# Designing a minibinder against the edge of a RumB β-sheet

The exposed edge of a β-sheet poses an awkward chemical problem. Its backbone amides and carbonyls are already satisfied by water, so a binder gains little merely by replacing those hydrogen bonds. It must also fit the surrounding side chains, covering the greasy ones without stranding a charge.

The target here was 23S rRNA (uracil-5-)-methyltransferase RumB from Pasteurellaceae, possibly just one domain of it, and the binder was an 81-residue miniprotein. All structures and changes in binding described below came from computational prediction, and none was measured at the bench.

Target sequence: MPITKLWDLFCGVGGFGLHCANGLQKQEQNVELTGIEISPSAILAAKMSAQKLALQNVTFQSLDAANFTLNGHKEKPDLVIVNPPRRGIGRELSEFLNRIRPHFILYSSCNAISMGKDLRYLTHYKPVKIQLFDMFPHTAHYEVLTLLESITK

Starting binder: MLVIEAFVVIYNDDSVEDAVRRHLDRALFLMEGEDDVYVRVDVLVLTRDPRTGRLLGATLYTYLYEKVPDGVRLIGASVRQ

Predicted starting complex, target first:
Amino acid sequence: MPITKLWDLFCGVGGFGLHCANGLQKQEQNVELTGIEISPSAILAAKMSAQKLALQNVTFQSLDAANFTLNGHKEKPDLVIVNPPRRGIGRELSEFLNRIRPHFILYSSCNAISMGKDLRYLTHYKPVKIQLFDMFPHTAHYEVLTLLESITK
Amino acid sequence: MLVIEAFVVIYNDDSVEDAVRRHLDRALFLMEGEDDVYVRVDVLVLTRDPRTGRLLGATLYTYLYEKVPDGVRLIGASVRQ
Repeated sequence: MPITKLWDLFCGVGGFGLHCANGLQKQEQNVELTGIEISPSAILAAKMSAQKLALQNVTFQSLDAANFTLNGHKEKPDLVIVNPPRRGIGRELSEFLNRIRPHFILYSSCNAISMGKDLRYLTHYKPVKIQLFDMFPHTAHYEVLTLLESITK
Repeated sequence: MLVIEAFVVIYNDDSVEDAVRRHLDRALFLMEGEDDVYVRVDVLVLTRDPRTGRLLGATLYTYLYEKVPDGVRLIGASVRQ
């Protein structure tokens, strides 16, 4: 199934979403990216990066992810990327994702505890790939990348 | 069947066993309540000159575990330099 609609709900400076959109647009003509991030300065940086990549159909908004879900979105994306802060995405955003039901969720986190709690809220999804990266000795930093696929009857 | 992959870098004076246990604990927490789960832990051990910090070599340990009701069971191990 082609991915044509992409949300990046904690996009920061746009790294994950822009990388995915750039790769997908080389394969797909109509990839639409929406990036959401609370920091206005991070959004400005993301817009500059999109311009440098000459990407089309990219929208970035300085907004909290929870407030984004209140906008009455009826069109489901094909892929949602979440890279939340240490507290995770929480129950309300997880329940929203269960309802709008993107085909895939890509969850990136440096906190396995909050990710594990969020995975239990995402009852309509199952992990299909999990990778942990602990690449810097004598630091507390690690990254978990989990690809989730919607469960269909 | 789900295979969780952990990739860890440590120095030669760190414990491989502690690094493996740490990531097994993380994997088991993420997959609490799930069956048919395997965990592969790759530990890259960097050997450094203690005086200069210069990289002298690297050894890769790979461990494969099966999740069982009361923990994990080692089902494979290898080493490569």

In the starting model, the binder's first strand paired with the target's backbone at Ile130, Leu132 and Asp134, then ran on toward a loop carrying Pro137 and His138. The binder's first helix lay alongside, reaching the target helix that holds Ala112, Met115 and Arg120. Each mutant made a single swap in the best design so far, the incumbent, and was judged against it.

## 1. His23 to Gln

Swapping His23 for Gln in the binder's first helix gave a mutant that outperformed the starting design in silico. The histidine had rested against the target's Leu132 and Asp134 and hydrogen-bonded to the aspartate. Glutamine kept that bond and gave up the packing, while the binder's Ile4 and Ala6 picked up contact with Leu132. A flexible amide may have served the aspartate while leaving the strand room to settle. This mutant became the incumbent.

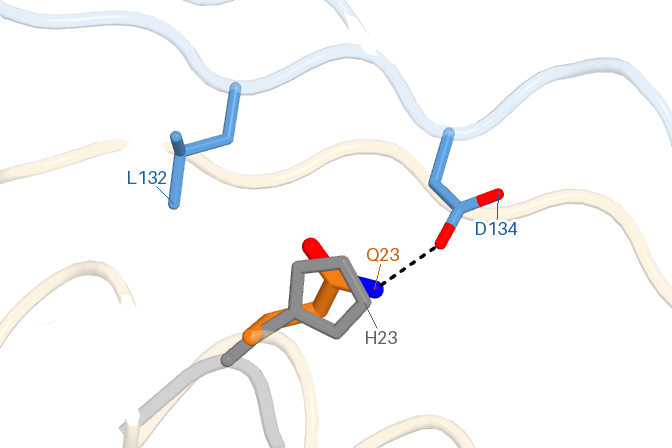
His23 to Gln beside target Leu132 and Asp134, with the old side chain in gray, the new one in orange and the target's residues in blue. Here and below, any dashes link polar atoms that lie close in one sampled model; the text follows the consensus of the predictions, so the two can differ.

## 2. Glu5 to Lys

With Lys replacing Glu5 on the binder's first strand, the mutant underperformed badly in silico. Glu5 had paired through its backbone with the target's Ile130 and Leu132 and also hydrogen-bonded to Gln131. The mutant had no reliable docked structure, so any explanation is tentative. Lysine's side chain cannot accept a hydrogen bond, and its positive charge may have been unwelcome near the target's Lys129.

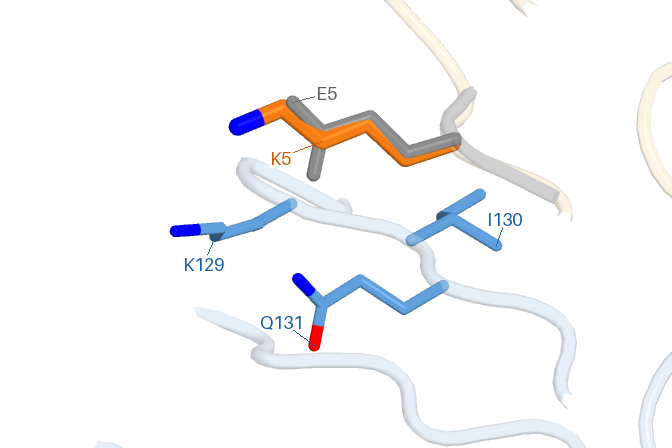
Glu5 to Lys, laid onto the earlier design's pose, with target Lys129, Ile130 and Gln131.

## 3. Phe7 to Leu

Changing the binder's Phe7 to Leu made no appreciable difference in silico. Both residues formed backbone hydrogen bonds with the target's Leu132 and Asp134, but the side-chain contact shifted from Phe133 to Met135. One hydrophobic contact apparently substituted for another while the strand pairing held. The incumbent kept Phe7.

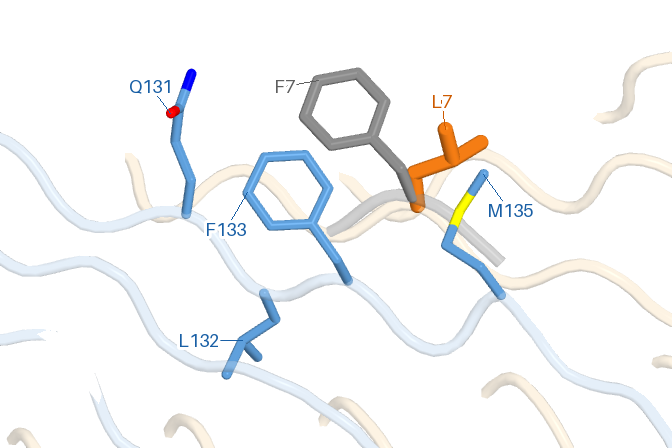
Phe7 to Leu, with target Gln131, Leu132, Phe133 and Met135.

## 4. Ile10 to Leu

The swap of Ile10 to Leu, farther along the binder strand, performed on a par with the incumbent. Either isomer only grazed the target's Pro137, so their difference in branching probably had little to act on. The binder's Phe29 lost its contact with target Ala112, at no evident cost. Ile10 stayed.

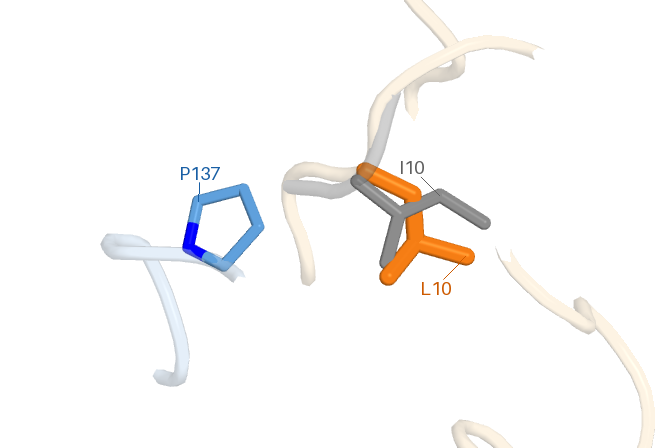
Ile10 to Leu, with target Pro137.

## 5. Val8 to Tyr

Putting Tyr in place of the binder's Val8 produced a mutant that underperformed by a wide margin in silico. Valine had sat against the target's Asp134, in the midst of the paired strand. The model could not place the mutant with confidence. A plausible reading is that a phenol ring was too bulky for a spot that had suited a compact, β-branched side chain.

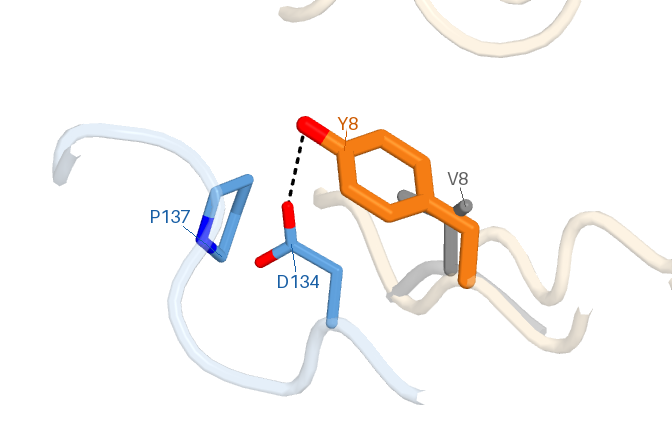
Val8 to Tyr, with target Asp134 and Pro137.

## 6. Phe29 to Ala

Trimming Phe29 to Ala in the binder's first helix outperformed the incumbent in silico. The ring had leaned on Ala112 and Ile113 of the target helix, whereas alanine merely brushed Ile113 and Gly116. The binder's Met31 also lost contact with target Ile130. These losses do not explain a gain, though the ring may have hindered a comfortable fit between the helices. The new incumbent carried both Gln23 and Ala29.

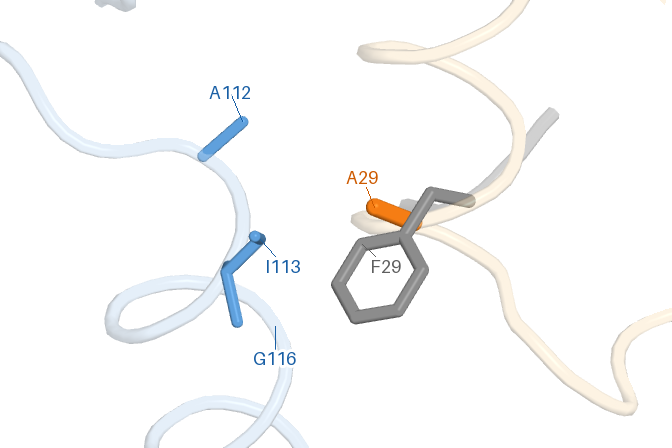
Phe29 to Ala, with target Ala112, Ile113 and Gly116.

## 7. Gln23 to Arg

When the binder's Gln23 became Arg, the mutant underperformed severely in silico. Glutamine had hydrogen-bonded to the target's Asp134, and an arginine might seem a natural partner for that acid, but no trustworthy pose emerged. The binder's Arg22 and Arg26 already formed salt bridges with the aspartate. Another long cation may have added crowding and repulsion where the smaller histidine and glutamine had fitted.

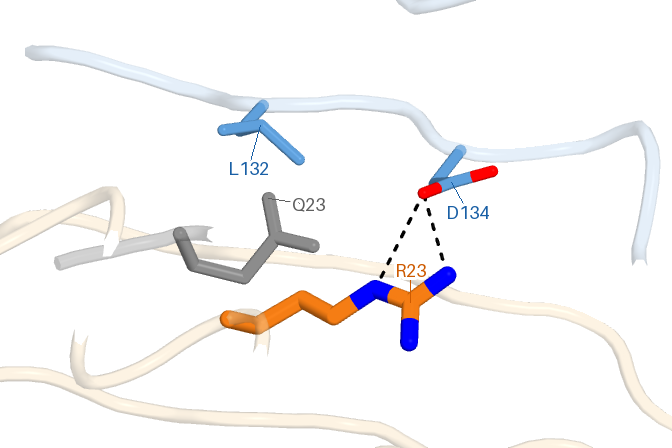
Gln23 to Arg, with target Leu132 and Asp134.

## 8. Ile4 to Leu

Replacing the binder's Ile4 with Leu underperformed sharply in silico. Isoleucine had spanned the target's Ile130 and Leu132, while leucine reached only Ile130. The disturbance spread: binder Phe7 left target Gln131 and Phe133 for Met135, and binder Arg22 lost its salt bridge to Asp134, although binder Met31 regained Ile130. Isoleucine's β-branch, which favors strand geometry, probably helped hold the whole edge in position.

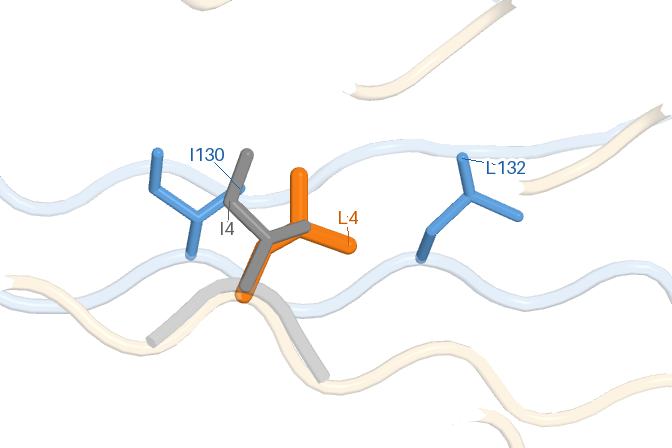
Ile4 to Leu, with target Ile130 and Leu132.

## 9. Val9 to Ile

Lengthening the binder's Val9 to Ile left predicted performance essentially level. Isoleucine preserved the backbone hydrogen bonding to the target's Asp134 and the packing against Met135 and Pro137. The swap retained the β-branch, and the extra carbon seemed to fit without finding anything new to touch. Val9 remained in the incumbent.

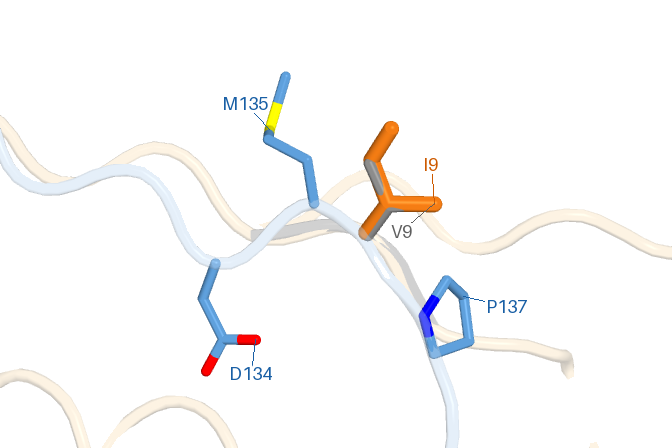
Val9 to Ile, with target Asp134, Met135 and Pro137.

## 10. Gln23 to His

Returning the binder's Gln23 to His, now with Ala29 present, underperformed in silico. Histidine kept the hydrogen bond to the target's Asp134 and again packed against it and Leu132, while the binder's Ile4 and Ala6 lost their hold on Leu132. This mirrored the first mutant, strengthening the inference that Leu132 was better covered by the binder's strand than by a ring from its helix.

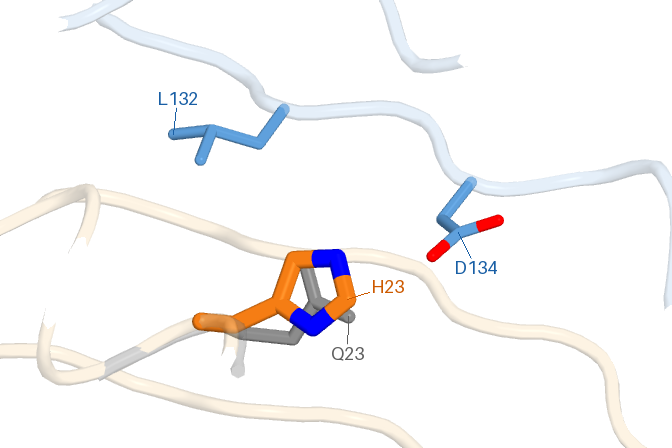
Gln23 to His, with target Leu132 and Asp134.

## 11. Leu30 to Asp

The mutant with Asp in place of the binder's Leu30 heavily underperformed the incumbent in silico. Leucine had extended from the first helix onto the target's Ala112 and Met115, and without it the prediction settled on no convincing complex. Pressing a carboxylate against that nonpolar patch would mean stripping away its water with little in return, a likely reason for the drop.

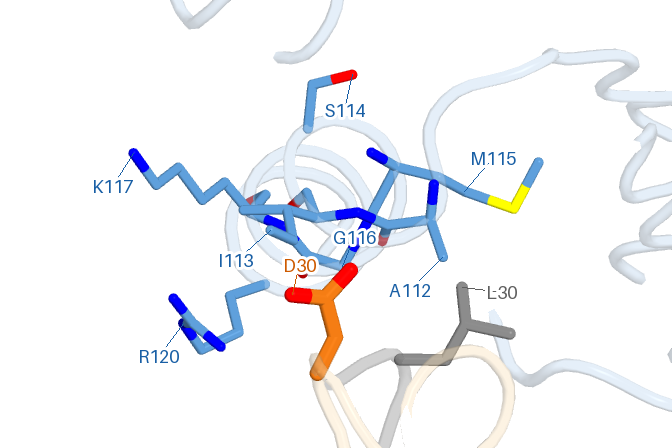
Leu30 to Asp, laid onto the earlier design's pose, with target residues including Ala112, Met115, Gly116 and Arg120.

## 12. Val8 to Arg

Exchanging the binder's Val8 for Arg also underperformed greatly in silico. Arginine maintained valine's contact with the target's Asp134 and added a salt bridge to it, but the binder's Arg22 lost its own. Binder Ile4 came off target Leu132, and binder Phe7 traded Gln131 for Met135. As with tyrosine, size looked like the problem: the new ion pair seemed to come at the expense of the surrounding fit.

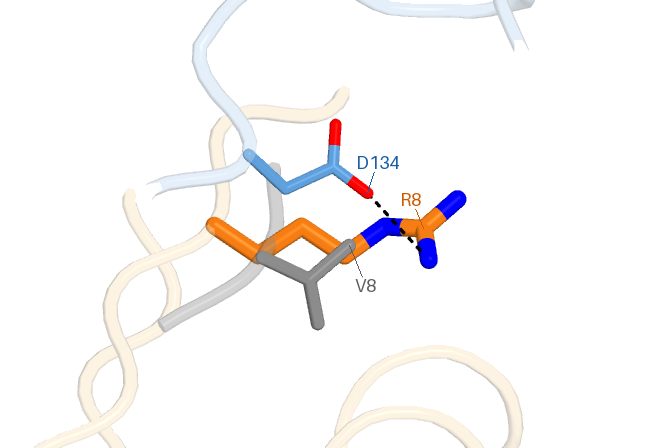
Val8 to Arg, with target Asp134.

## 13. Glu32 to Arg

Reversing the charge in the loop after the binder's first helix, Glu32 to Arg, roughly matched the incumbent in silico. A salt bridge with the target's Arg120 gave way to two positive charges in close proximity, and binder Ala29 gained packing against target Ile113. The ion pair probably contributed little at this peripheral spot, where water could screen the charges. Glu32 was retained.

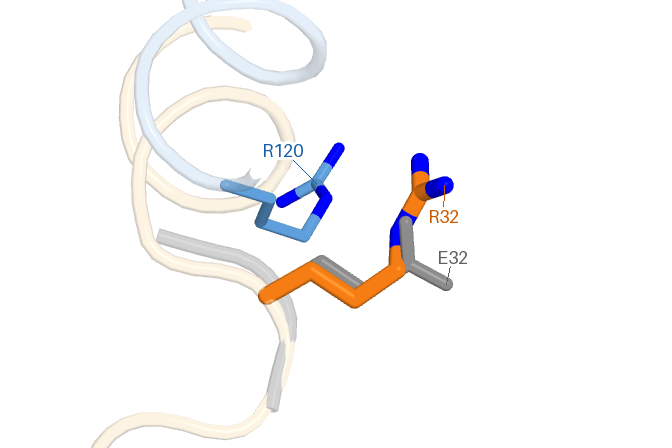
Glu32 to Arg, with target Arg120.

## 14. Phe7 to His

A histidine in place of the binder's Phe7 neither outperformed nor underperformed to any clear degree. The smaller, more polar ring still touched the target's Phe133 and let go of Gln131, while the backbone bonds to Leu132 and Asp134 persisted. Together with the leucine mutant, this suggested that position 7 contributed mainly through its backbone. Phe7 stayed again.

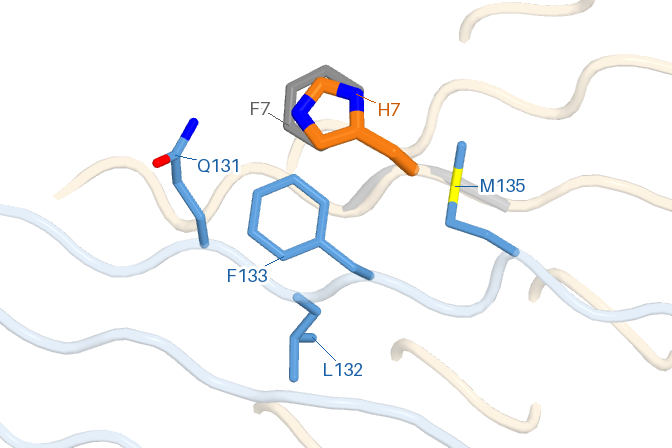
Phe7 to His, with target Gln131, Leu132, Phe133 and Met135.

## 15. Tyr11 to Leu

Substituting Leu for Tyr11, at the far end of the binder strand, underperformed dramatically in silico. Tyrosine had lain against Pro137 and His138 in the target's loop, and the mutant's placement was too uncertain to interpret. Aromatic faces pack well on proline and histidine rings, so a shorter aliphatic side chain may have left this end of the strand unanchored.

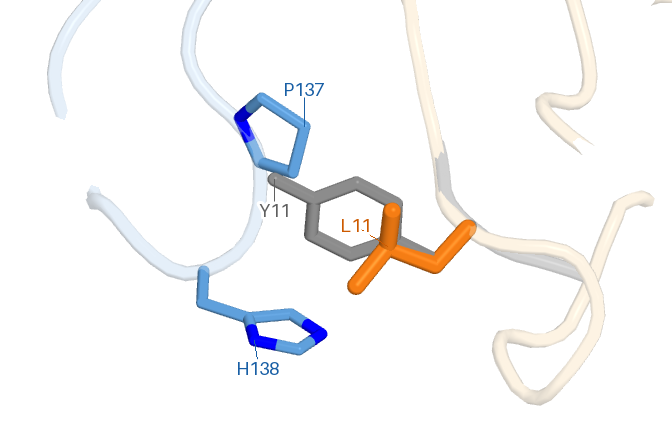
Tyr11 to Leu, laid onto the earlier design's pose, with target Pro137 and His138.

## 16. Leu30 to Trp

Enlarging the binder's Leu30 to Trp underperformed in silico, though less drastically than aspartate had. The indole kept contact with the target's Met115 but exchanged Ala112 for Ile130. Binder Val3 gained backbone hydrogen bonding to Ile130, while the binder lost the contacts of Ile4 with Leu132, Phe7 with Gln131 and Glu32 with Arg120. Tryptophan evidently supplied the right nonpolar character, but its bulk appeared to shift the binder.

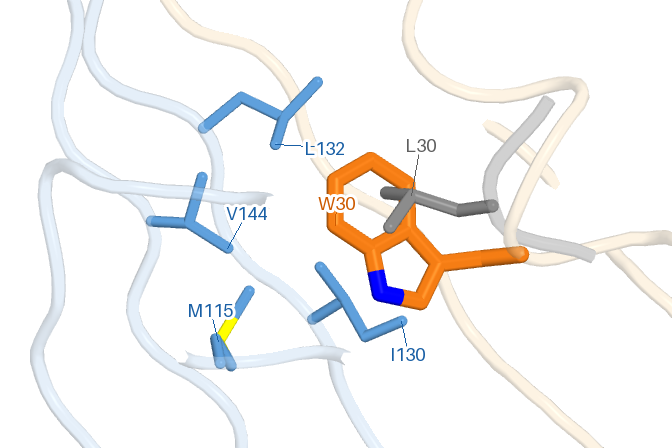
Leu30 to Trp, with the old binder laid onto the new pose and target Met115, Ile130, Leu132 and Val144 drawn.

## 17. Arg26 to Tyr

With Arg26 of the binder's helix changed to Tyr, the mutant underperformed steeply in silico. Arginine had packed against the target's Ala112, Leu132 and Tyr142 while forming a salt bridge with Asp134. Tyrosine kept only Leu132 and Tyr142. On the binder strand, Phe7 lost target Gln131, and Val9 and Tyr11 lost Pro137, which Ile10 picked up. Arginine's combination of a long hydrocarbon stem and a charged tip probably suited this mixed surface in a way a neutral ring could not.

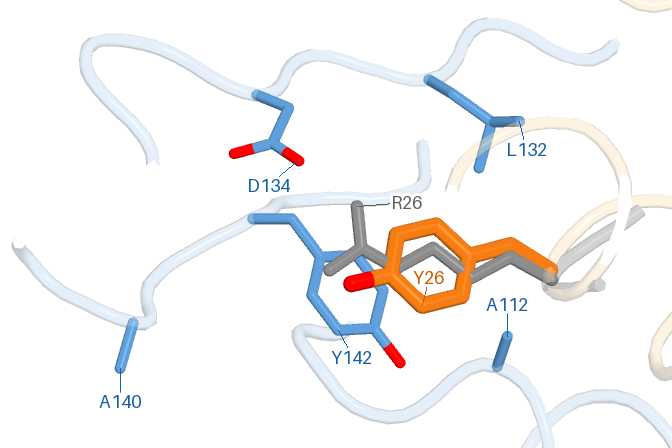
Arg26 to Tyr, with target Ala112, Leu132, Asp134, Ala140 and Tyr142.

## What this target wants from a binder

The best design carried two swaps, His23 to Gln and Phe29 to Ala. It far outperformed the starting binder in silico, and its interface was predicted with confidence.

Final binder: MLVIEAFVVIYNDDSVEDAVRRQLDRALALMEGEDDVYVRVDVLVLTRDPRTGRLLGATLYTYLYEKVPDGVRLIGASVRQ

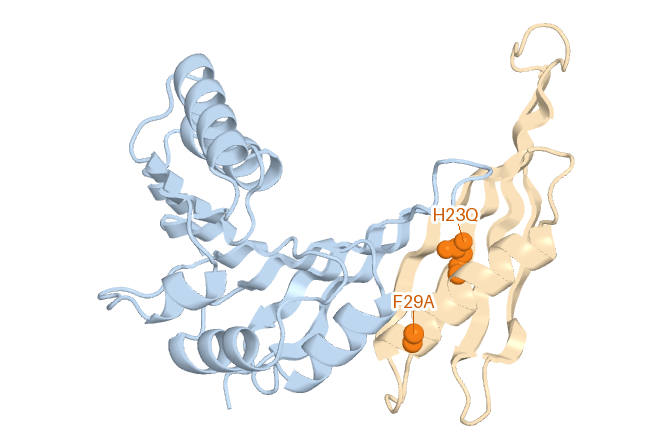
The final complex, with the target in pale blue, the binder in pale orange and the side chains that differ from the start as orange spheres.

The predictions favored a binder strand paired with the target's Ile130, Leu132 and Asp134 through the backbone of binder positions 5, 7 and 9. Along that strand, they preferred β-branched Ile4 over the target's hydrophobic residues, Glu5 beside Gln131, compact Val8 against Asp134 and aromatic Tyr11 on Pro137 and His138. Positions 7, 9 and 10 tolerated the swaps tried, as did position 32 in the loop.

On the binder's helix, the models favored Arg26 and a neutral, flexible Gln23 around the target's Asp134. Binder Arg22 also paired with that aspartate, although it was never swapped. Against the target's helix, they preferred a medium-sized hydrophobe, Leu30, next to a small Ala29.

The predictions argued against bulk at binder positions 8, 29 and 30, a negative charge at 30, and new positive charges at 5, 8 and 23. They also disfavored leucine at 4 or 11 and a ring at 23 or 26. At this site, computed binding seemed to benefit most from side chains that let the paired strand sit undisturbed.